# Substitutions in an antibody Fv against a Clostridiaceae TIGR04540 family protein

Target: MRAVYRNPKELATCLKDIVDAHDDDLISYEKMEDRIMKLVEANKEAIYKEKNMSVKISNILGNKREEIINKVVQSKMKPEA

Starting heavy and light chains, each numbered sequentially: VH: DVQLQESGPSLVKPSQTLSLTCSVTGDSVADDYWSWIRKFPGNRLEYMGYVGLFGLAEYNPSLKSRISITRDTSKNQYYLDLNSVTTEDTATYYCANFGLEYWGQGTLVTVSA VL: DIVLTQSPATLSVTPGNSVSLSCRASQSISNSLHWYQQKSHESPRLLIKFASESVSGIPSRFSGSGSGTDFTLSINSVETEDFGMYFCQQDNTLLDTFGGGTKLEIK

Predicted complex (target, then binder):
């Protein structure tokens, strides 16, 4: 897994695969959260426009995966300096 | 600096399995997403599917359950298996990266009795 | 399924003249439309990405425009090396689709 993805479809597909890997019992929930946060922190402006996920990334993920990712981000990024 | 090269048979009989290998240099198969595309006689292109993170793959629904795309990260290769071929599967097969920026040379596979 | 319809199927042009190639999507794909050239016995070559974004190493006579459902590839002052097939491709969905192609040939 690369840290930065400049192609929005690659970035969205990587996020999709992390969620799907957890759903398929390939990785733990904690490992899913860690990998989502690494991608979000390195690609924040590509994934989020203000408070909302980019339309293209949201369309590729679908509603359920987007909701899971948003919940992880909200729970992990709340303590800002 | 990324290079892809297809290899495999040029002739396959109907009902057999078409198996192709893509060898990748200049990038690691483990770290990226890798596609198979084919071009039919008459210049119609079809995106067949990809393999990527965790070895997870997605396939064109038109190929139903006949297709498998897998990888071997120790050999830096990924593979296409297409089962139960017919003459309609005659095409030039390309491997490419996910963004379709780097393509192999293509290999013509003819399905004929 | 997103269907990409390219027109015309064949375009005959005299070198030095300019041409426009059309690609129309069955539903909005925003700017997720890319253009490829393929000459005989060669692999596809990326010309334009994201409807209008230039690609390194591609001559500036190639340009793209459009968004949503209607897209155009423009070639200013066609050169003899430009003859061949042109395809549009979309990646707004998980699995890509391609247009049927336009053959650019000498008049």
């Amino acid at each position: 897994m690369r840290a930065v993805y400049r192609n929005p479809k690659e970035l969205a597909t990587c996020l999709k695969d992390i969620v799907d890997a957890h759903d398929d019992d390939l990785i733990s929930y904690e490992k899913m959260e860690d990998r989502i946060m690494k991608l979000v922190e390195a690609n924040k402006e590509a994934i989020y426009k203000e408070k909302n996920m980019s339309v293209k990334i949201s369309n590729i993920l679908g509603n359920k995966r987007e909701e899971i990712i948003n919940k992880v981000v909200q729970s992990k990024m709340k303590p800002e300096a | 600096d990324v290079q892809l090269q297809e290899s495999g048979p040029s002739l396959v009989k109907p009902s057999q399995t078409l198996s192709l290998t893509c060898s990748v240099t200049g990038d690691s198969v483990a770290d990226d997403y890798w596609s198979w595309i084919r071009k039919f006689p008459g210049n119609r292109l079809e995106y067949m599917g990809y393999v990527g993170l965790f070895g997870l793959a997605e396939y064109n629904p038109s190929l139903k359950s006949r297709i498998s795309i897998t990888r071997d990260t120790s050999k830096n290769q990924y593979y296409l298996d297409l089962n139960s071929v017919t003459t309609e599967d005659t095409a030039t097969y390309y491997c490419a990266n996910f963004g379709l920026e780097y393509w192999g040379q293509g290999t013509l596979v003819t399905v004929s009795a | 399924d997103i269907v990409l319809t390219q027109s015309p199927a064949t375009l005959s042009v005299t070198p030095g003249n300019s041409v426009s190639l059309s690609c129309r999507a069955s539903q909005s794909i925003s700017n997720s439309l890319h253009w490829y050239q393929q000459k005989s016995h060669e692999s596809p070559r990326l010309l334009i990405k994201f409807a209008s974004e230039s690609v390194s190493g591609i001559p500036s006579r190639f340009s793209g425009s459009g968004s949503g459902t209607d897209f155009t590839l423009s070639i200013n002052s066609v050169e003899t090396e430009d003859f061949g097939m042109y395809f549009c491709q979309q990646d707004n969905t998980l699995l890509d689709t391609f247009g049927g192609g336009t053959k650019l040939e000498i008049k």

Every structure and outcome here is computed rather than measured.

## Light D91Q

Light D91, in CDR-L3, packs against target K9 and forms a salt bridge with target K56. What is the predicted consequence of D91Q for engagement?

Result: Probably no change, so the starting design remains the running best. Q91 gives up the salt bridge but still touches target K9 and hydrogen-bonds to target N7, which may compensate.

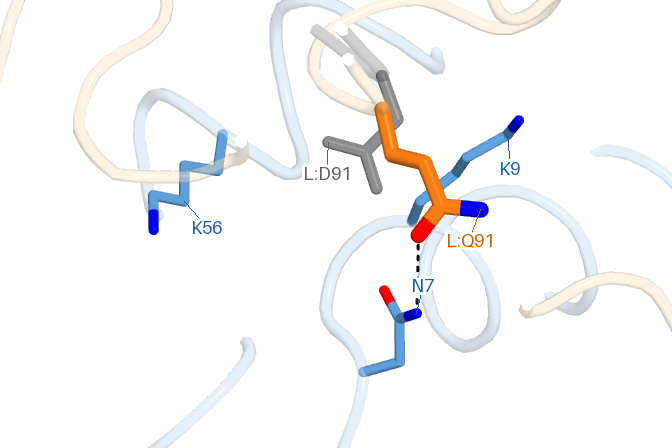
Light D91Q near target N7, K9 and K56, with the old side chain gray, the new one orange and target residues blue. Each close-up shows one of several predicted models, with close polar atoms joined by dashes; the text follows the consensus of the predictions, so the two can differ.

## Heavy Y33L

Heavy Y33, in CDR-H1, lies against target T13 and D17, hydrogen-bonding to the latter. How would Y33L change the interaction?

Result: It is predicted to strengthen it greatly, and this becomes the running best. L33 keeps only the T13 contact, while heavy Y50 gains a hydrogen bond to target K16 and the heavy L53 backbone gains one to target D17. The smaller side chain probably lets CDR-H2 settle against the target helix.

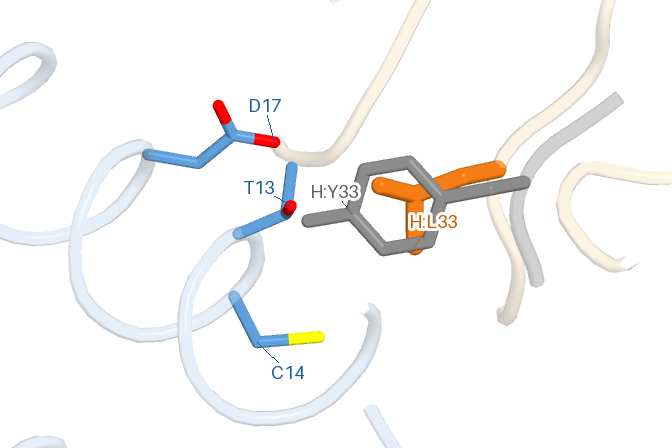
Heavy Y33L beside target T13, C14 and D17.

## Heavy F54R + F98V and light L94Y

Heavy F54 covers target D17, I18, A21, I27 and R35, and heavy F98 meets target K9, E10 and T13. Light L94 touches target K16 and bonds through its backbone to target K9. Would replacing all three be expected to mature affinity?

Result: No, predicted affinity erodes sharply. The candidate has no reliable pose, so its contacts cannot explain the loss. Arginine plausibly suits a largely nonpolar patch beside target R35 poorly, but no substitution is isolated.

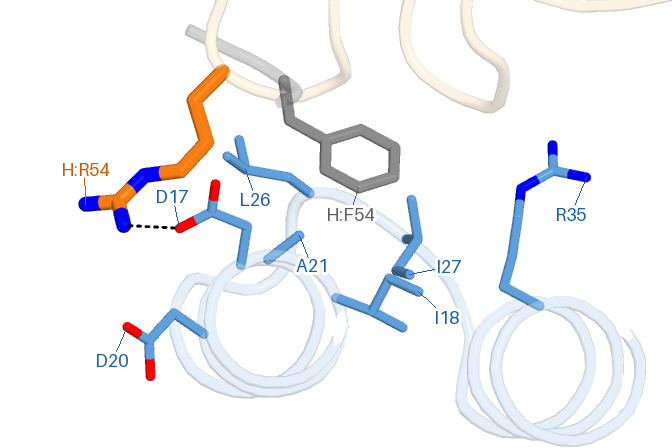
Heavy F54R with target D17, I18, D20, A21, L26, I27 and R35.

## Heavy L33Y + L53P

Heavy L33 touches target T13. Heavy L53, in CDR-H2, contacts target M1, C14 and D17, with a backbone hydrogen bond to D17. Does L33Y + L53P bind more tightly or more loosely than the running best?

Result: Much more loosely, by prediction. Y33 regains its bond to target D17, but P53 only grazes target M1. Proline has no backbone NH to donate, which probably adds to the cost of restoring tyrosine.

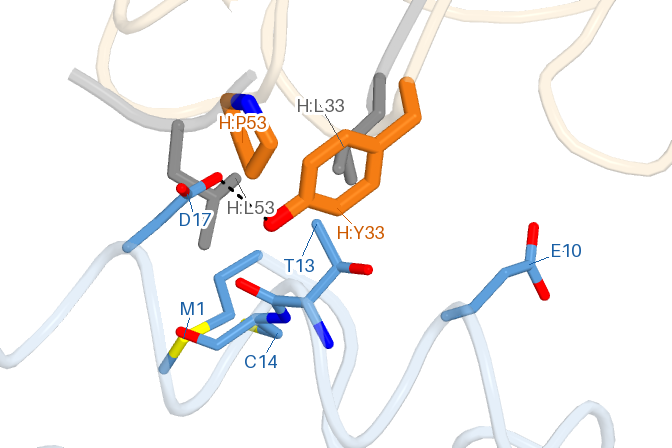
Heavy L33Y + L53P near target M1, E10, T13, C14 and D17.

## Heavy D31N and light S30D + N92M

Heavy D31 brushes target M1, R2 and Y5, light S30 has no lasting contact, and light N92 grazes target K56 and I60. Weaker or stronger with these substitutions?

Result: Stronger in the model, making this the running best. Light M92 packs against target K56, and light E53 gains a salt bridge to target R6. Heavy N31 and light D30 contribute little direct contact. Methionine may suit the lysine's nonpolar stem, though the credit cannot be divided.

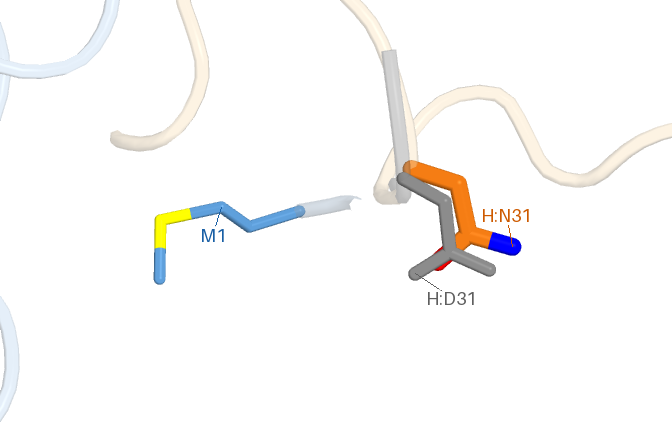
Heavy D31N beside target M1.

## Heavy D32N

Heavy D32, in CDR-H1, now only skims target R2. Is D32N predicted to bind more strongly?

Result: No, it appears comparable and is not kept. N32 hydrogen-bonds to target R2, but the salt bridge from light E53 to target R6 disappears. The acidic charge at heavy 32 seems dispensable.

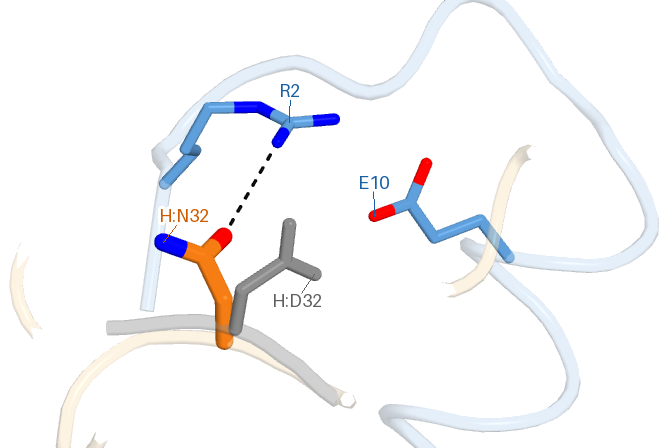
Heavy D32N near target R2 and E10.

## Heavy D32W + F98L

Heavy D32 lightly touches target R2, while heavy F98, in CDR-H3, rests on target K9, E10 and T13. What would D32W + F98L do to predicted engagement?

Result: Probably strengthen it, and this becomes the running best. L98 keeps the same partners, and W32 packs against target R2. Heavy A30 and N31 gain backbone hydrogen bonds to target M1 and R2, respectively. An indole is a good surface for arginine and may steady the target's N-terminus, but neither substitution is tested alone.

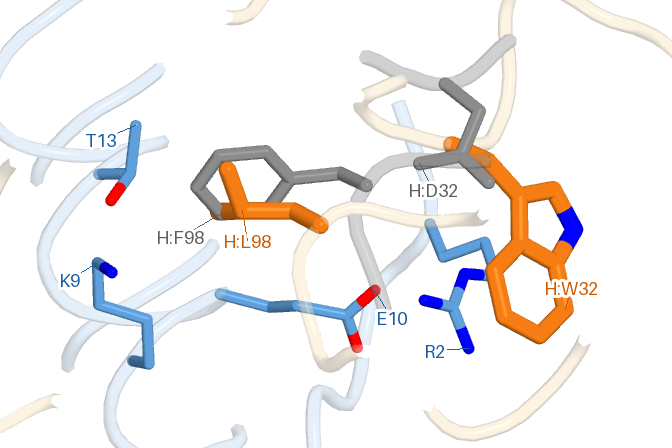
Heavy D32W + F98L with target R2, K9, E10 and T13.

## Heavy G52R and light S32W

Heavy G52, in CDR-H2, scarcely reaches target D17. Light S32, in CDR-L1, hydrogen-bonds to target K56. How would these substitutions change the interaction?

Result: They are predicted to weaken it greatly. Heavy R52 forms salt bridges with target D20 and D24 but sits near the positive target K16. Light W32 trades its hydrogen bond for packing on target K9, K56 and I60. Heavy L56 loses target D17, D20 and A21, suggesting that the added bulk displaces it.

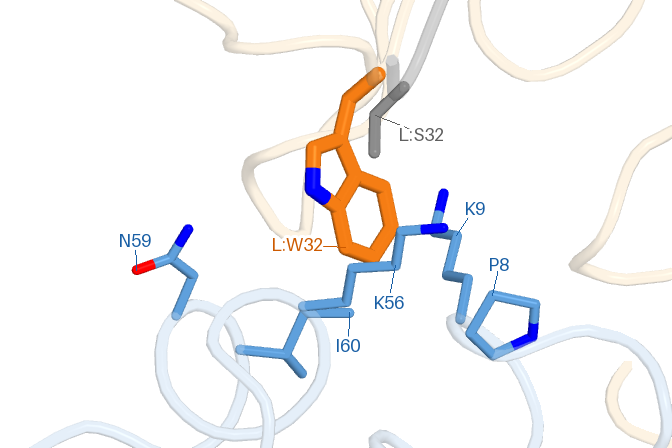
Light S32W among target P8, K9, K56, N59 and I60.

## Heavy L56V and light T93D

Heavy L56 spans target D17, D20, A21 and L26, and the light T93 backbone bonds to target K9. Would this pair be expected to mature affinity?

Result: No, predicted affinity falls. Heavy V56 makes no consistent contact, and light D93 loses the backbone bond. Valine is probably too short to reach, though either substitution could be responsible.

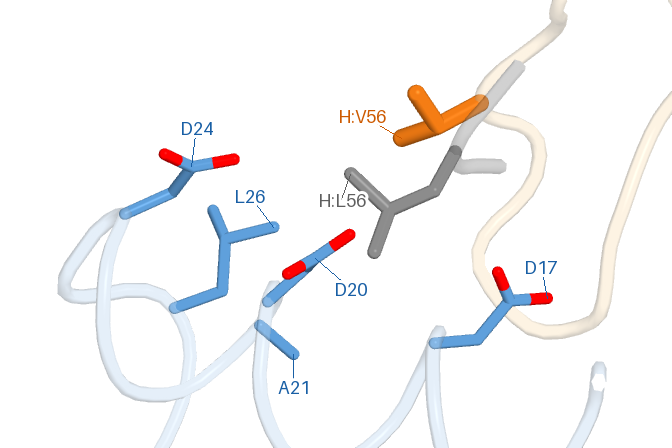
Heavy L56V near target D17, D20, A21, D24 and L26.

## Heavy N31E + L53I

Heavy N31 packs against target R2 and bonds to it through the backbone. Heavy L53 contacts target M1, C14, D17 and I18. Is binding tighter or looser with N31E + L53I?

Result: Neither; it is predicted to bind about as well, and the running best stands. E31 hydrogen-bonds to the backbone of target M1 and R2. I53 keeps the backbone bond to target D17 but packs only against M1 and C14. Gains and losses may cancel.

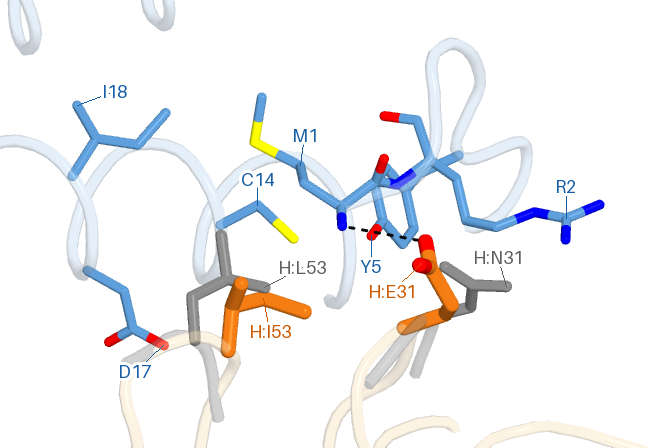
Heavy N31E + L53I with target M1, R2, Y5, C14, D17 and I18.

## Heavy L53I + G99K and light D96S

Heavy L53 sits on target M1, C14, D17 and I18, heavy G99 grazes target N7 and E10, and light D96 forms a salt bridge with target K9. Weaker or stronger with all three replaced?

Result: Far weaker, as modelled. Heavy K99 packs against target N7 and E10 without a salt bridge, and light S96 hardly reaches target K9. Heavy I53 behaves as in the previous candidate, so the lost charge pair or crowding in CDR-H3 is the likelier cause.

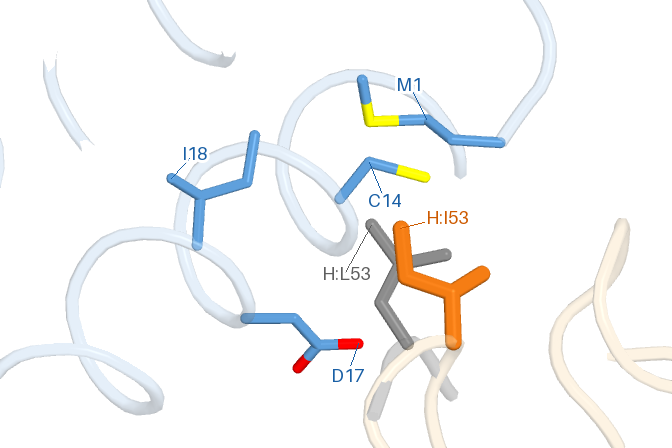
Heavy L53I near target M1, C14, D17 and I18.

## Heavy L33R + L53I and light T93S

Heavy L33 rests on target T13 and C14, next to heavy L53 on target M1, C14, D17 and I18. The light T93 backbone bonds to target K9. Is this variant predicted to bind more strongly?

Result: No, it appears to bind far more weakly. Heavy R33 gains a salt bridge to target D17, and heavy I53 and light S93 keep their backbone bonds. However, heavy A30 and N31 lose their bonds to the target's N-terminus. Like tyrosine, arginine may be too large at heavy 33, although it is not tested alone.

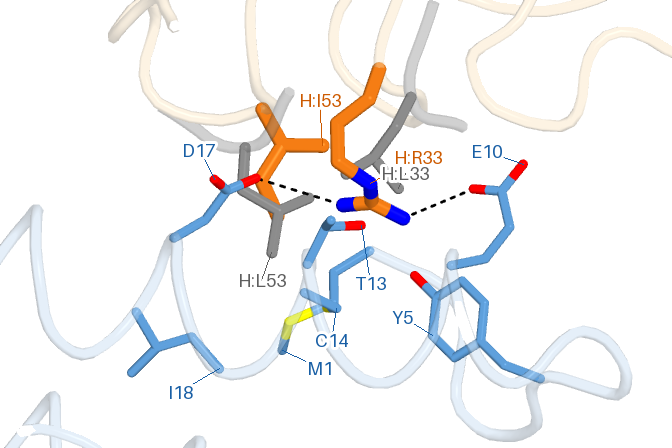
Heavy L33R + L53I with target M1, Y5, E10, T13, C14, D17 and I18.

## Heavy G52Q

Heavy G52 makes only glancing contact with target D17. What consequence is predicted for G52Q?

Result: Probably much weaker engagement. Q52 packs against target D17, but heavy L56 loses target D17, D20 and A21, just as it does with R52. This single substitution suggests that the position has little room for a side chain.

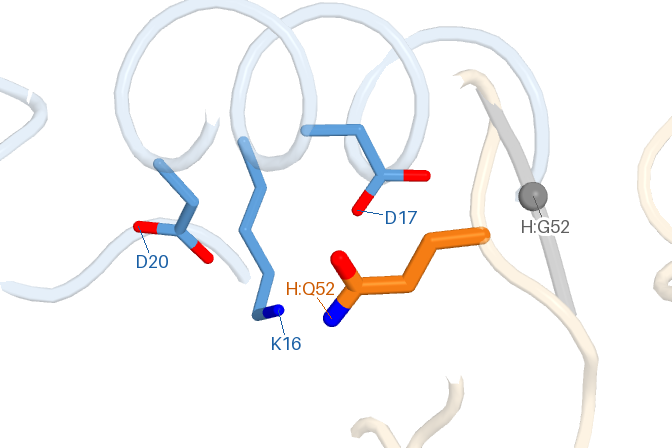
Heavy G52Q beside target K16, D17 and D20.

## Heavy Y50W and light D91P

Heavy Y50 touches target T13 and hydrogen-bonds to target K16 and D17. Light D91 contacts target K9 and pairs with target K56. How would these substitutions change the interaction?

Result: They are expected to weaken it greatly. Neither new residue holds a stable contact, and heavy L53 slips off target D17 and I18. Since light D91Q is tolerated earlier, losing that charge seems an insufficient explanation. The missing tyrosine hydroxyl, tryptophan's bulk or proline's rigidity may be responsible.

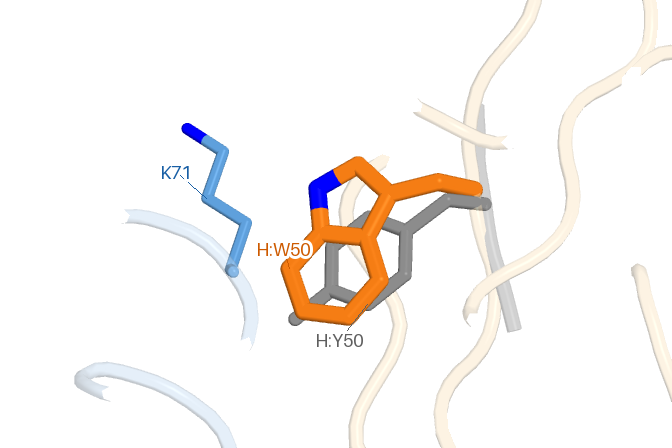
Heavy Y50W and target K71, with the earlier binder superimposed on the candidate's pose.

## Heavy A30P + E101T

Heavy A30 shares a backbone hydrogen bond with target M1, while heavy E101 lies near the like-charged target E10. Would A30P + E101T be expected to mature affinity?

Result: No, predicted affinity declines. T101 removes the like-charge pairing, but P30 loses the bond to target M1, and heavy N31 and W32 release target R2. Proline probably disturbs CDR-H1 enough to outweigh any electrostatic relief.

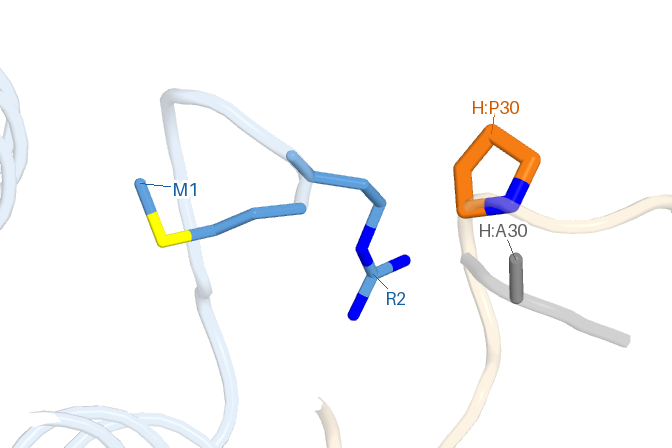
Heavy A30P near target M1 and R2, with the earlier binder superimposed on the candidate's pose.

## What the target wants from a binder

The overall best carries heavy D31N + D32W + Y33L + F98L and light S30D + N92M. It is predicted to bind far better than the starting design.

Final sequences: VH: DVQLQESGPSLVKPSQTLSLTCSVTGDSVANWLWSWIRKFPGNRLEYMGYVGLFGLAEYNPSLKSRISITRDTSKNQYYLDLNSVTTEDTATYYCANLGLEYWGQGTLVTVSA VL: DIVLTQSPATLSVTPGNSVSLSCRASQSIDNSLHWYQQKSHESPRLLIKFASESVSGIPSRFSGSGSGTDFTLSINSVETEDFGMYFCQQDMTLLDTFGGGTKLEIK

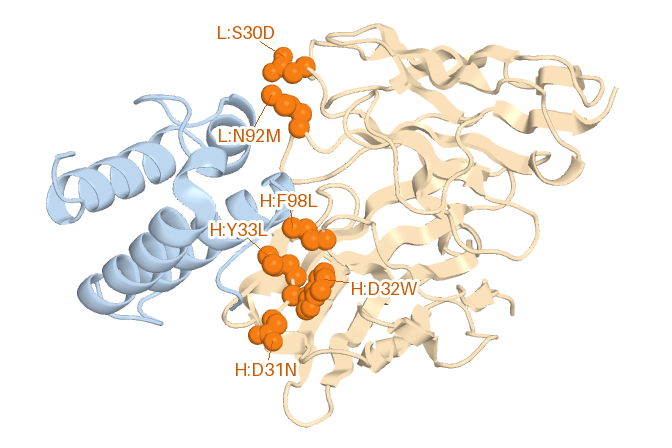
The final complex, with the target pale blue, the binder pale orange and side chains that differ from the start as orange spheres.

Along the target helix from K9 to A21, the predictions favor a compact nonpolar residue at heavy 33 and glycine at heavy 52, the positions with the clearest single-substitution evidence. Combined substitutions suggest keeping hydrophobic side chains at heavy 53, 54, 56 and 98, and a hydrogen-bonding tyrosine at heavy 50.

At the edges, the favored design sets heavy W32 against target R2 and leaves the CDR-H1 backbone free to bond with the target's N-terminus. It meets target K9 with acidic light D96 and the CDR-L3 backbone, and target K56 with light S32, D91 and M92, although glutamine also serves at light 91.

The predictions disfavor bulk at heavy 33 or 52, even when it brings new salt bridges. Less certainly, they disfavor shortening heavy L56 and putting proline where the loop backbone bonds to the target.